Nanobody changes at the interface with a DUF2283 protein

The target is a DUF2283 domain-containing protein from Methanosarcina: MQKGDRKQMSDFKREINLWNYDAETDILFFRDNRIKYHSSILLGDLIVELDETETPMGMELLNASVNFRISKTVLRNIKKISAEVDISKEEIKVKMKIFVISRNARIEKVSTAFGINDINLQPVQTAMVY

The starting nanobody, numbered sequentially along its chain, is: QVQLVETGGGLVQPGGSLRLSCTASGFSLSRHLMYWVRQAPGKGLEWLSGISPSGFAISYARSVKGRFTISRDNAKNTLYLQMNSLQPDDTAVYFCVKAGHIIRIGSEDDYWGQGTQVTVSS

Modelled complex:
């Protein structure tokens, strides 16, 4: 049982098992492909993919090099991807992290997205890890 | 200026096929979540199918799954809906939509084409 910890654990944990970065379009895509895709929501450059219960299961980030402030060449060499999606009654917050190795240095980049929950998505916290 | 123009509608016999086209101008449709919606006479809006920017997220309404196929041609900035095994209850005005928030019909920031009529009758 998780105690009354001030920091809530995620309600769902997804394994990213399908991902792709396309340098021509600058789109980073990742998902837990064992979960059936149902619908999407748009938060600026980020599209959050939802399953049939409207729980996050994937992401598509447009302008990924701009959003992560890193070159497209480095984006081809992603070693880890994680994301945290926090849907509350009022808002949707997404934090994405990528981990790359460049010139023997470990580089972690973070990108965030924010939106208003004006479509009454059920509150849920989802973690996604590659 | 953003513009979506649907074409390819018309009269077809039951069991027939049509391919609808939606040509975008003023933006690249491959960078947006795009979907097809229809409205039958005297009925509400029915979401049919959507395609994500990456092309990896494609979904269909149960009423058209297996009969309709969404696709796009990025070089022509055109979205397609191939409709097979058409039945009289597929008669409707079909709209191409650039999604604003979610693939739920009626979002205020969705951008709609003017629509194209499809009539299926014997």
């Amino acid at each position: 049982m998780q105690k009354g910890d001030r920091k809530q654990m995620s309600d769902f944990k997804r394994e990213i098992n399908l991902w792709n970065y396309d340098a021509e379009t600058d789109i980073l895509f990742f998902r837990d492909n064992r979960i059936k895709y149902h619908s999407s929501i748009l938060l600026g450059d980020l599209i959050v993919e939802l399953d049939e219960t409207e729980t996050p299961m994937g992401m598509e980030l447009l302008n990924a090099s701009v959003n992560f402030r890193i070159s497209k060449t480095v984006l081809r060499n992603i070693k880890k991807i994680s994301a945290e999606v926090d849907i509350s009654k009022e808002e949707i917050k997404v934090k994405m992290k990528i981990f790359v190795i460049s010139r023997n240095a470990r580089i972690e980049k973070v990108s965030t997205a924010f939106g208003i929950n004006d479509i009454n998505l059920q509150p849920v916290q989802t973690a996604m890890v590659y | 200026q953003v513009q979506l123009v649907e074409t390819g509608g018309g009269l077809v016999q039951p069991g027939g096929s049509l391919r609808l086209s939606c040509t975008a101008s003023g933006f690249s449709l491959s960078r947006h979540l795009m979907y097809w919606v229809r409205q039958a006479p005297g009925k509400g809006l029915e979401w049919l199918s959507g395609i994500s920017p990456s092309g990896f997220a494609i979904s269909y309404a149960r009423s058209v799954k297996g009969r309709f196929t969404i696709s796009r041609d990025n070089a022509k900035n055109t979205l397609y809906l191939q409709m097979n095994s058409l039945q009289p209850d597929d008669t409707a005005v079909y709209f191409c939509v650039k999604a604003g928030h979610i693939i739920r019909i009626g979002s205020e920031d969705d951008y709609w084409g003017q629509g194209t009529q499809v009539t299926v009758s014997s």

All structures here are computer models, and the effects on binding are predicted from them, not measured.

The first design changes the binder's Ser54 to His. The serine rests against target Phe29 and hydrogen-bonds to target Glu60 through both backbone and side chain. Compared with the starting nanobody, the initial reference, the change is predicted to be very harmful. No reliable bound arrangement emerges, perhaps because a ring cannot fit where the small hydroxyl sits.

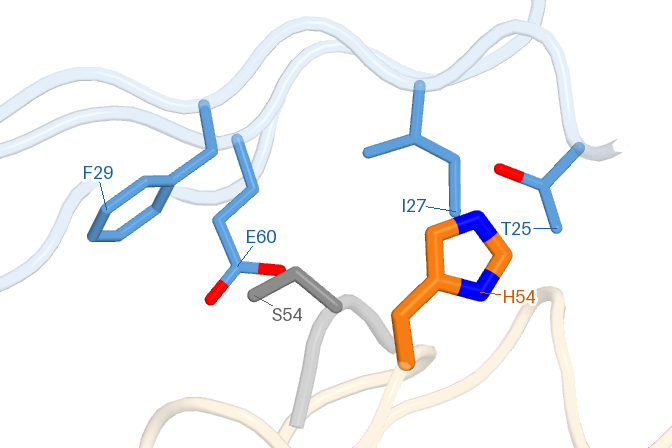
Ser54 to His, overlaid on the reference near target Phe29 and Glu60, with the old side chain gray, the new one orange and target residues blue. In every panel, a dashed line is a polar contact in that particular model; the discussion ignores those that don't recur across predictions.

The next design combines Arg31 to Asn with Ser54 to Asp. Arg31, in the binder's CDR1 loop, touches target Leu62 and hydrogen-bonds to target Asn63 and the Thr25 backbone. The pair is predicted to be strongly harmful. The binder cannot be placed with confidence; aspartate may repel target Glu60, but neither change is tested alone.

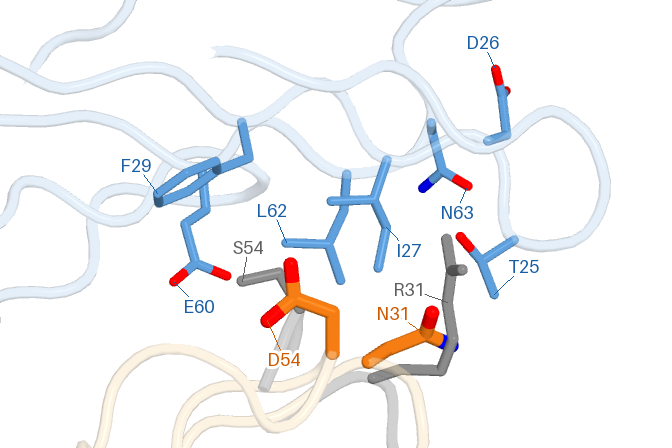
Arg31 to Asn and Ser54 to Asp, overlaid near target Thr25, Glu60 and Asn63.

Ser52 to Thr alters another CDR2 residue that hydrogen-bonds to target Glu60. This is predicted to be helpful, and the design becomes the reference. Threonine keeps the bond and also packs against the glutamate, suggesting that its extra methyl group improves the fit.

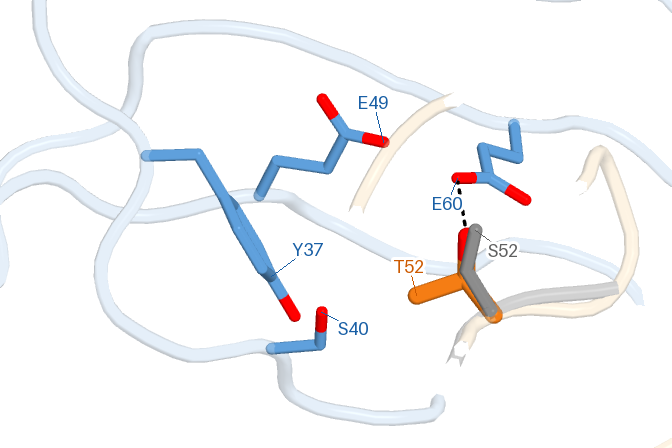
Ser52 to Thr, with target Tyr37, Glu49 and Glu60.

Phe56 to Tyr adds a hydroxyl to a CDR2 ring lying against target Asn20 and Phe29. The change is predicted to be harmful and is dropped. Tyrosine retains Phe29 and makes a backbone hydrogen bond to the target's Arg31, but loses Asn20, possibly because the hydroxyl shifts the ring.

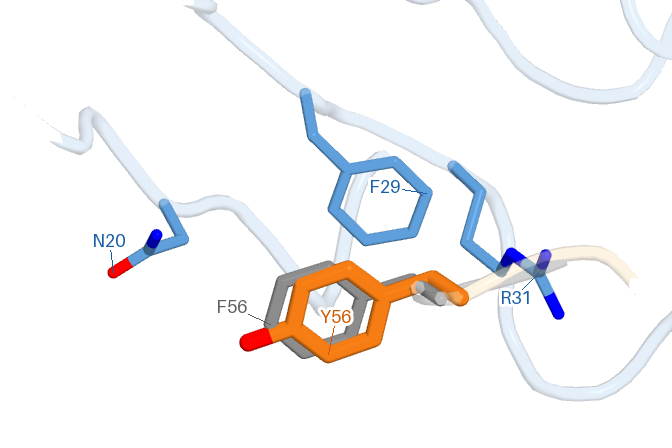
Phe56 to Tyr, with target Asn20, Phe29 and Arg31.

Ser54 to Arg comes with Ile58 to Val, replacing a partner of target Glu60 and a residue that only grazes target Tyr37. Together they are predicted to be very harmful. No convincing complex forms. Although arginine could complement the glutamate's charge, it may be too bulky here; the valine's share is unknown.

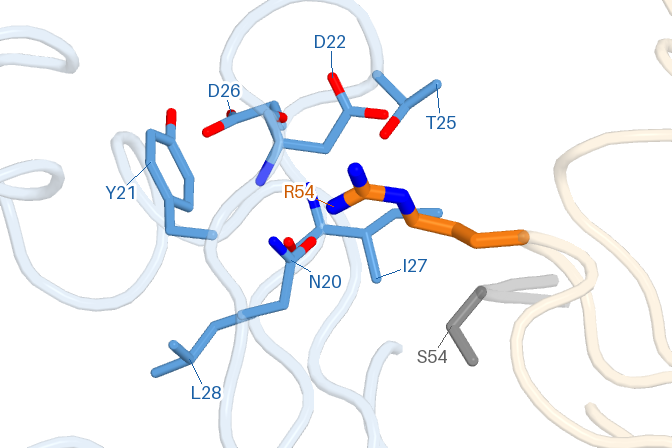
Ser54 to Arg, overlaid near target Asp22, Thr25 and Ile27.

Leu33 to Asp and Thr52 to His replace residues touching target Ile47 and Glu60, respectively. The combination is predicted to be severely harmful, leaving the binder's placement uncertain. A charge beside hydrophobic Ile47 or a ring crowding Glu60 could be responsible.

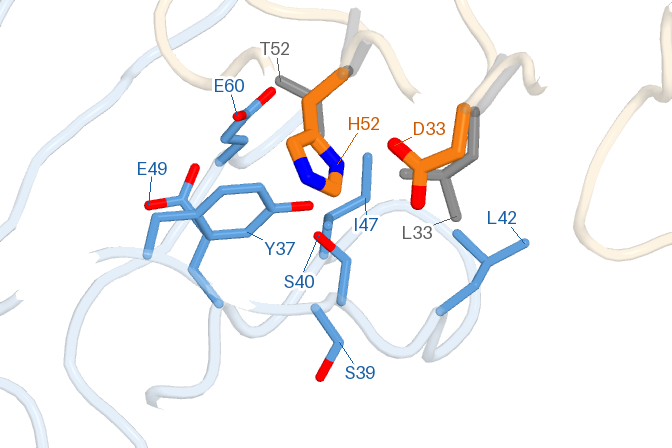
Leu33 to Asp and Thr52 to His, overlaid near target Ile47 and Glu60.

Pro53 to His changes the CDR2 residue seated against target Ile47 and Leu62. This is predicted to be very harmful. There is no dependable model of the complex, but a larger, polar ring plausibly suits these aliphatic side chains poorly.

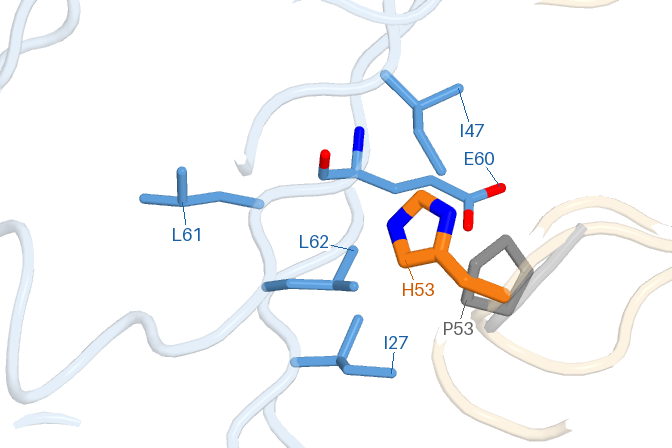
Pro53 to His, overlaid near target Ile47 and Leu62.

In CDR3, His101 to Arg is paired with Ile103 to Asp. The old residues bond backbone to backbone with target Leu42 and Ser40, respectively, and the isoleucine packs against target Ser39 and Ser40. The pair is predicted to be very helpful and joins Thr52 in the new reference. Those contacts persist, while Arg101 adds a salt bridge to target Asp118 and a hydrogen bond to the target's Ile116 backbone. Asp103 adds hydrogen bonds to target Tyr37 and the Ser40 backbone. Elsewhere, binder Leu33 reaches target Ile41, and binder Ser59 and Arg104 bond to the target's His38 backbone. This wider polar network probably explains the gain, which cannot be assigned to either change alone.

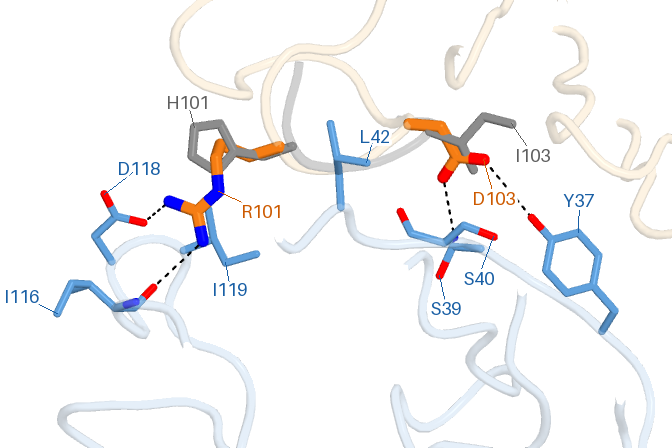
His101 to Arg and Ile103 to Asp, with target Tyr37, Ser40, Ile116 and Asp118.

Arg101 to Gln and Asp103 to Ile then replace these partners of target Asp118 and Tyr37. The result is predicted to be very harmful. Gln101 keeps only the backbone bond with target Leu42, Ile103 merely touches target Ser40, and CDR1 loses packing. This supports the value of the polar network, again without separating the two positions.

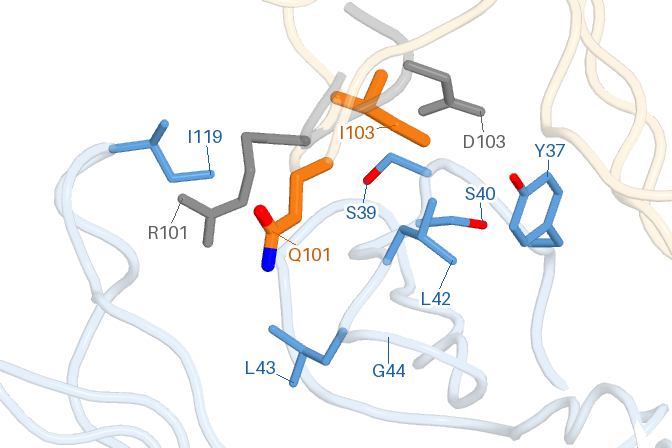
Arg101 to Gln and Asp103 to Ile, with target Tyr37, Ser40 and Leu42.

Arg31 to Lys preserves the charge of the binder residue contacting target Thr25, Leu62 and Asn63. It is predicted to be harmless but brings no gain, so arginine stays. Lysine only brushes Leu62 and Asn63, suggesting that the arginine's hydrogen bonds contribute little.

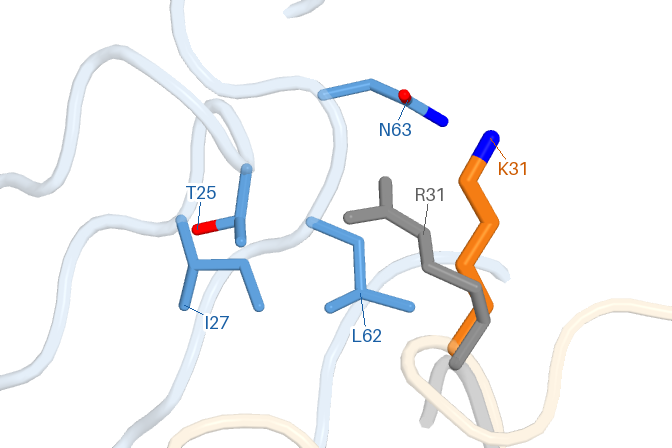
Arg31 to Lys, with target Thr25, Leu62 and Asn63.

Pro53 to Phe puts an aromatic ring where proline meets target Ile47 and Leu62. The change is predicted to be harmful. Phenylalanine keeps both contacts and adds target Leu42, Asp45 and Glu60, yet binder Thr52 and Ser54 stop packing against Glu60. As may be true of histidine, its bulk or the loss of proline's rigidity probably disturbs the loop.

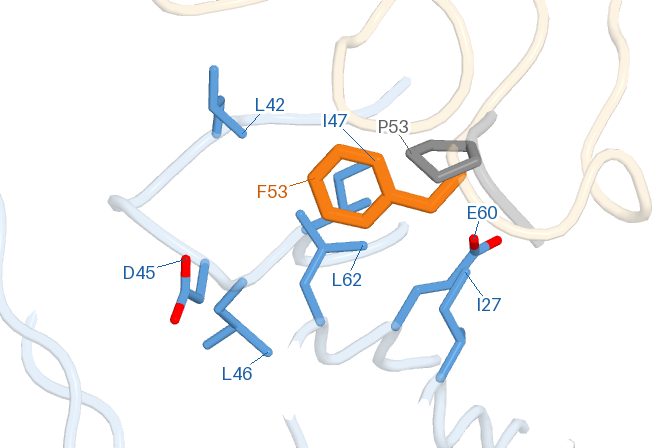
Pro53 to Phe, with target Leu42, Ile47, Glu60 and Leu62.

Asp103 to Asn removes the charge from a side chain bonded to target Tyr37 and Ser40. This is predicted to be harmless, and the reference stands. Asparagine reproduces the aspartate's contacts, so size and hydrogen bonding appear to matter more than charge.

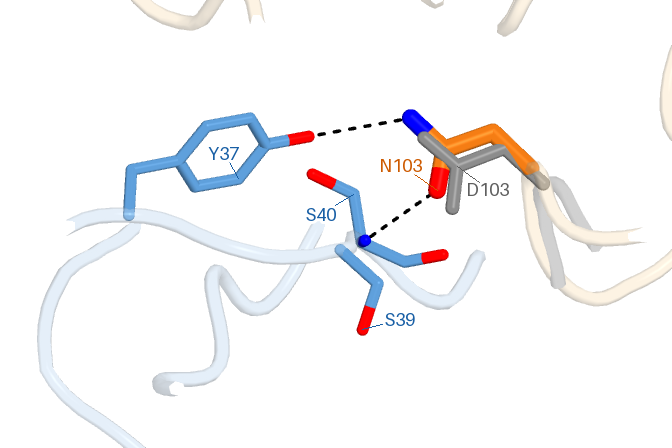
Asp103 to Asn, with target Tyr37, Ser39 and Ser40.

Asp103 to Tyr replaces the same partner of target Tyr37, Ser39 and Ser40. It is predicted to be strongly harmful. Tyrosine abandons all three for target Ile119, and binder Leu33 loses its usual packing. The ring seems too large for this polar site.

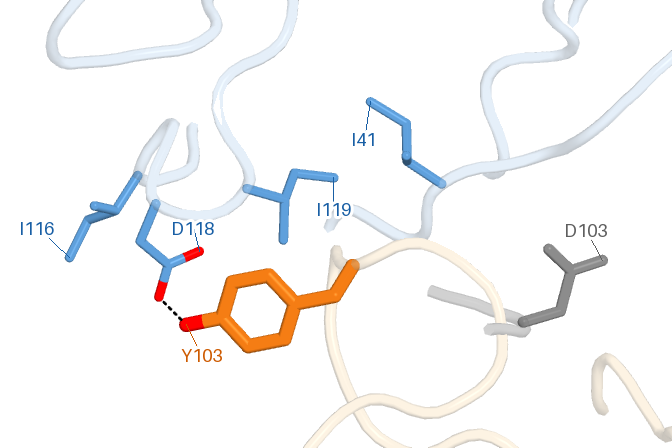
Asp103 to Tyr, with the old binder overlaid on the new complex near target Ile41 and Ile119.

Glu108 to Pro changes a CDR3 residue with no consistent target contact. It is predicted to be harmless, though it is not carried forward. Proline touches target Ile119 and binder Leu33 gains target Leu42, contacts that apparently add little.

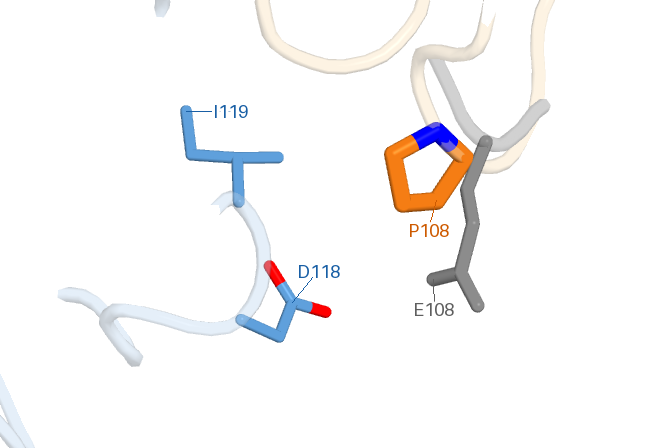
Glu108 to Pro, with target Asp118 and Ile119.

Gly100 to Arg adds a side chain where CDR3 just skims target Leu42. The change is predicted to be very harmful. Arg100 takes over the backbone bond with target Leu42 and the salt bridge with target Asp118, while binder Arg101 turns to target Ile41 and Glu54. The loop appears to slip into a less favorable alignment.

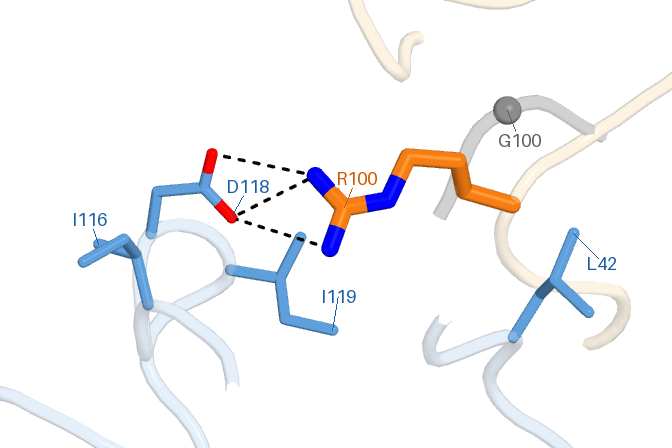
Gly100 to Arg, with target Leu42 and Asp118.

Gly100 to Asp places the opposite charge at that glancing contact with target Leu42. This too is predicted to be very harmful. Aspartate packs against Leu42, but binder Arg101 loses its backbone bond there, and binder Asp103 its bond to target Tyr37. Since both charges fare badly, the loop probably needs glycine's small size or flexibility.

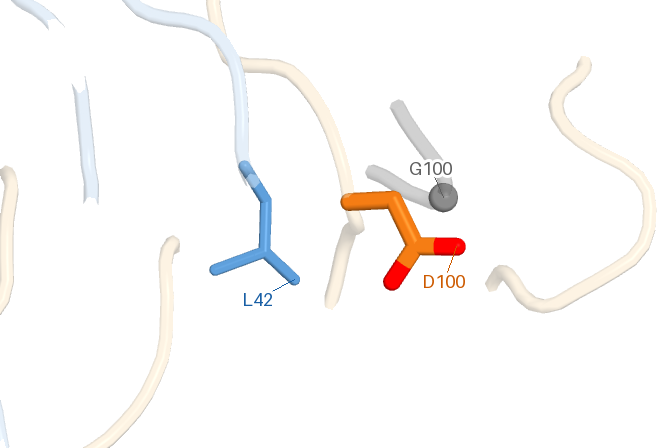
Gly100 to Asp, with target Leu42.

Phe56 to Tyr is now made in the reference carrying Arg101 and Asp103, where phenylalanine still touches target Asn20 and Phe29. Here it is predicted to be harmless, with no gain, and phenylalanine stays. Tyrosine again loses Asn20, so the contacts do not explain why the earlier penalty disappears.

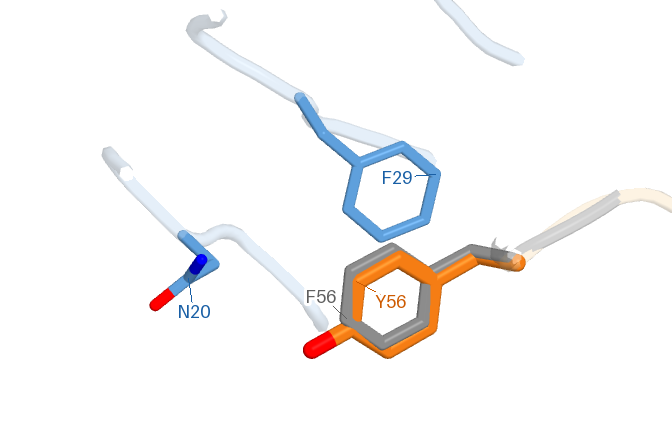
Phe56 to Tyr, with target Asn20 and Phe29.

The best design carries Ser52 to Thr, His101 to Arg and Ile103 to Asp. Its interface is confidently modelled, and together the changes are predicted to be very helpful relative to the start.

Its sequence is: QVQLVETGGGLVQPGGSLRLSCTASGFSLSRHLMYWVRQAPGKGLEWLSGITPSGFAISYARSVKGRFTISRDNAKNTLYLQMNSLQPDDTAVYFCVKAGRIDRIGSEDDYWGQGTQVTVSS

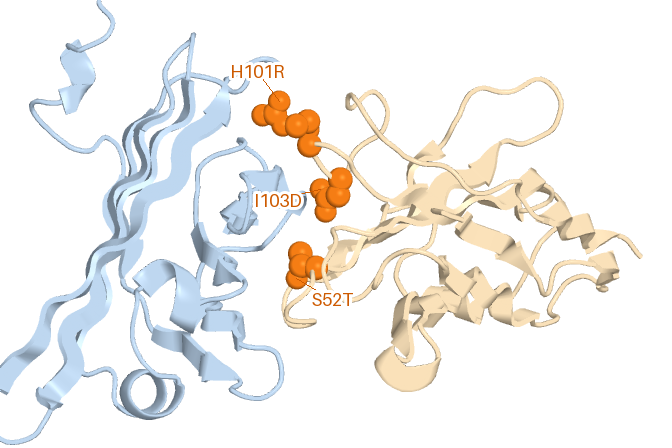
The final complex, with the target pale blue, the binder pale orange and the changed side chains as orange spheres.

The predictions favor a binder that holds this target in two places. In CDR2, they favor small hydroxyl residues, Thr52 and Ser54, around target Glu60, with Pro53 against target Ile47 and Leu62 and Phe56 on target Phe29. In CDR3, they favor backbone pairing with target Ser40 and Leu42, supported by Arg101 reaching target Asp118 and a short polar residue, Asp or Asn, at binder position 103 beside target Tyr37. The binder tolerates lysine at 31 and proline at 108. The changes to avoid are bulky or charged residues at 52 to 54, a large ring at 103 and charged replacements for Gly100, even when they create new contacts.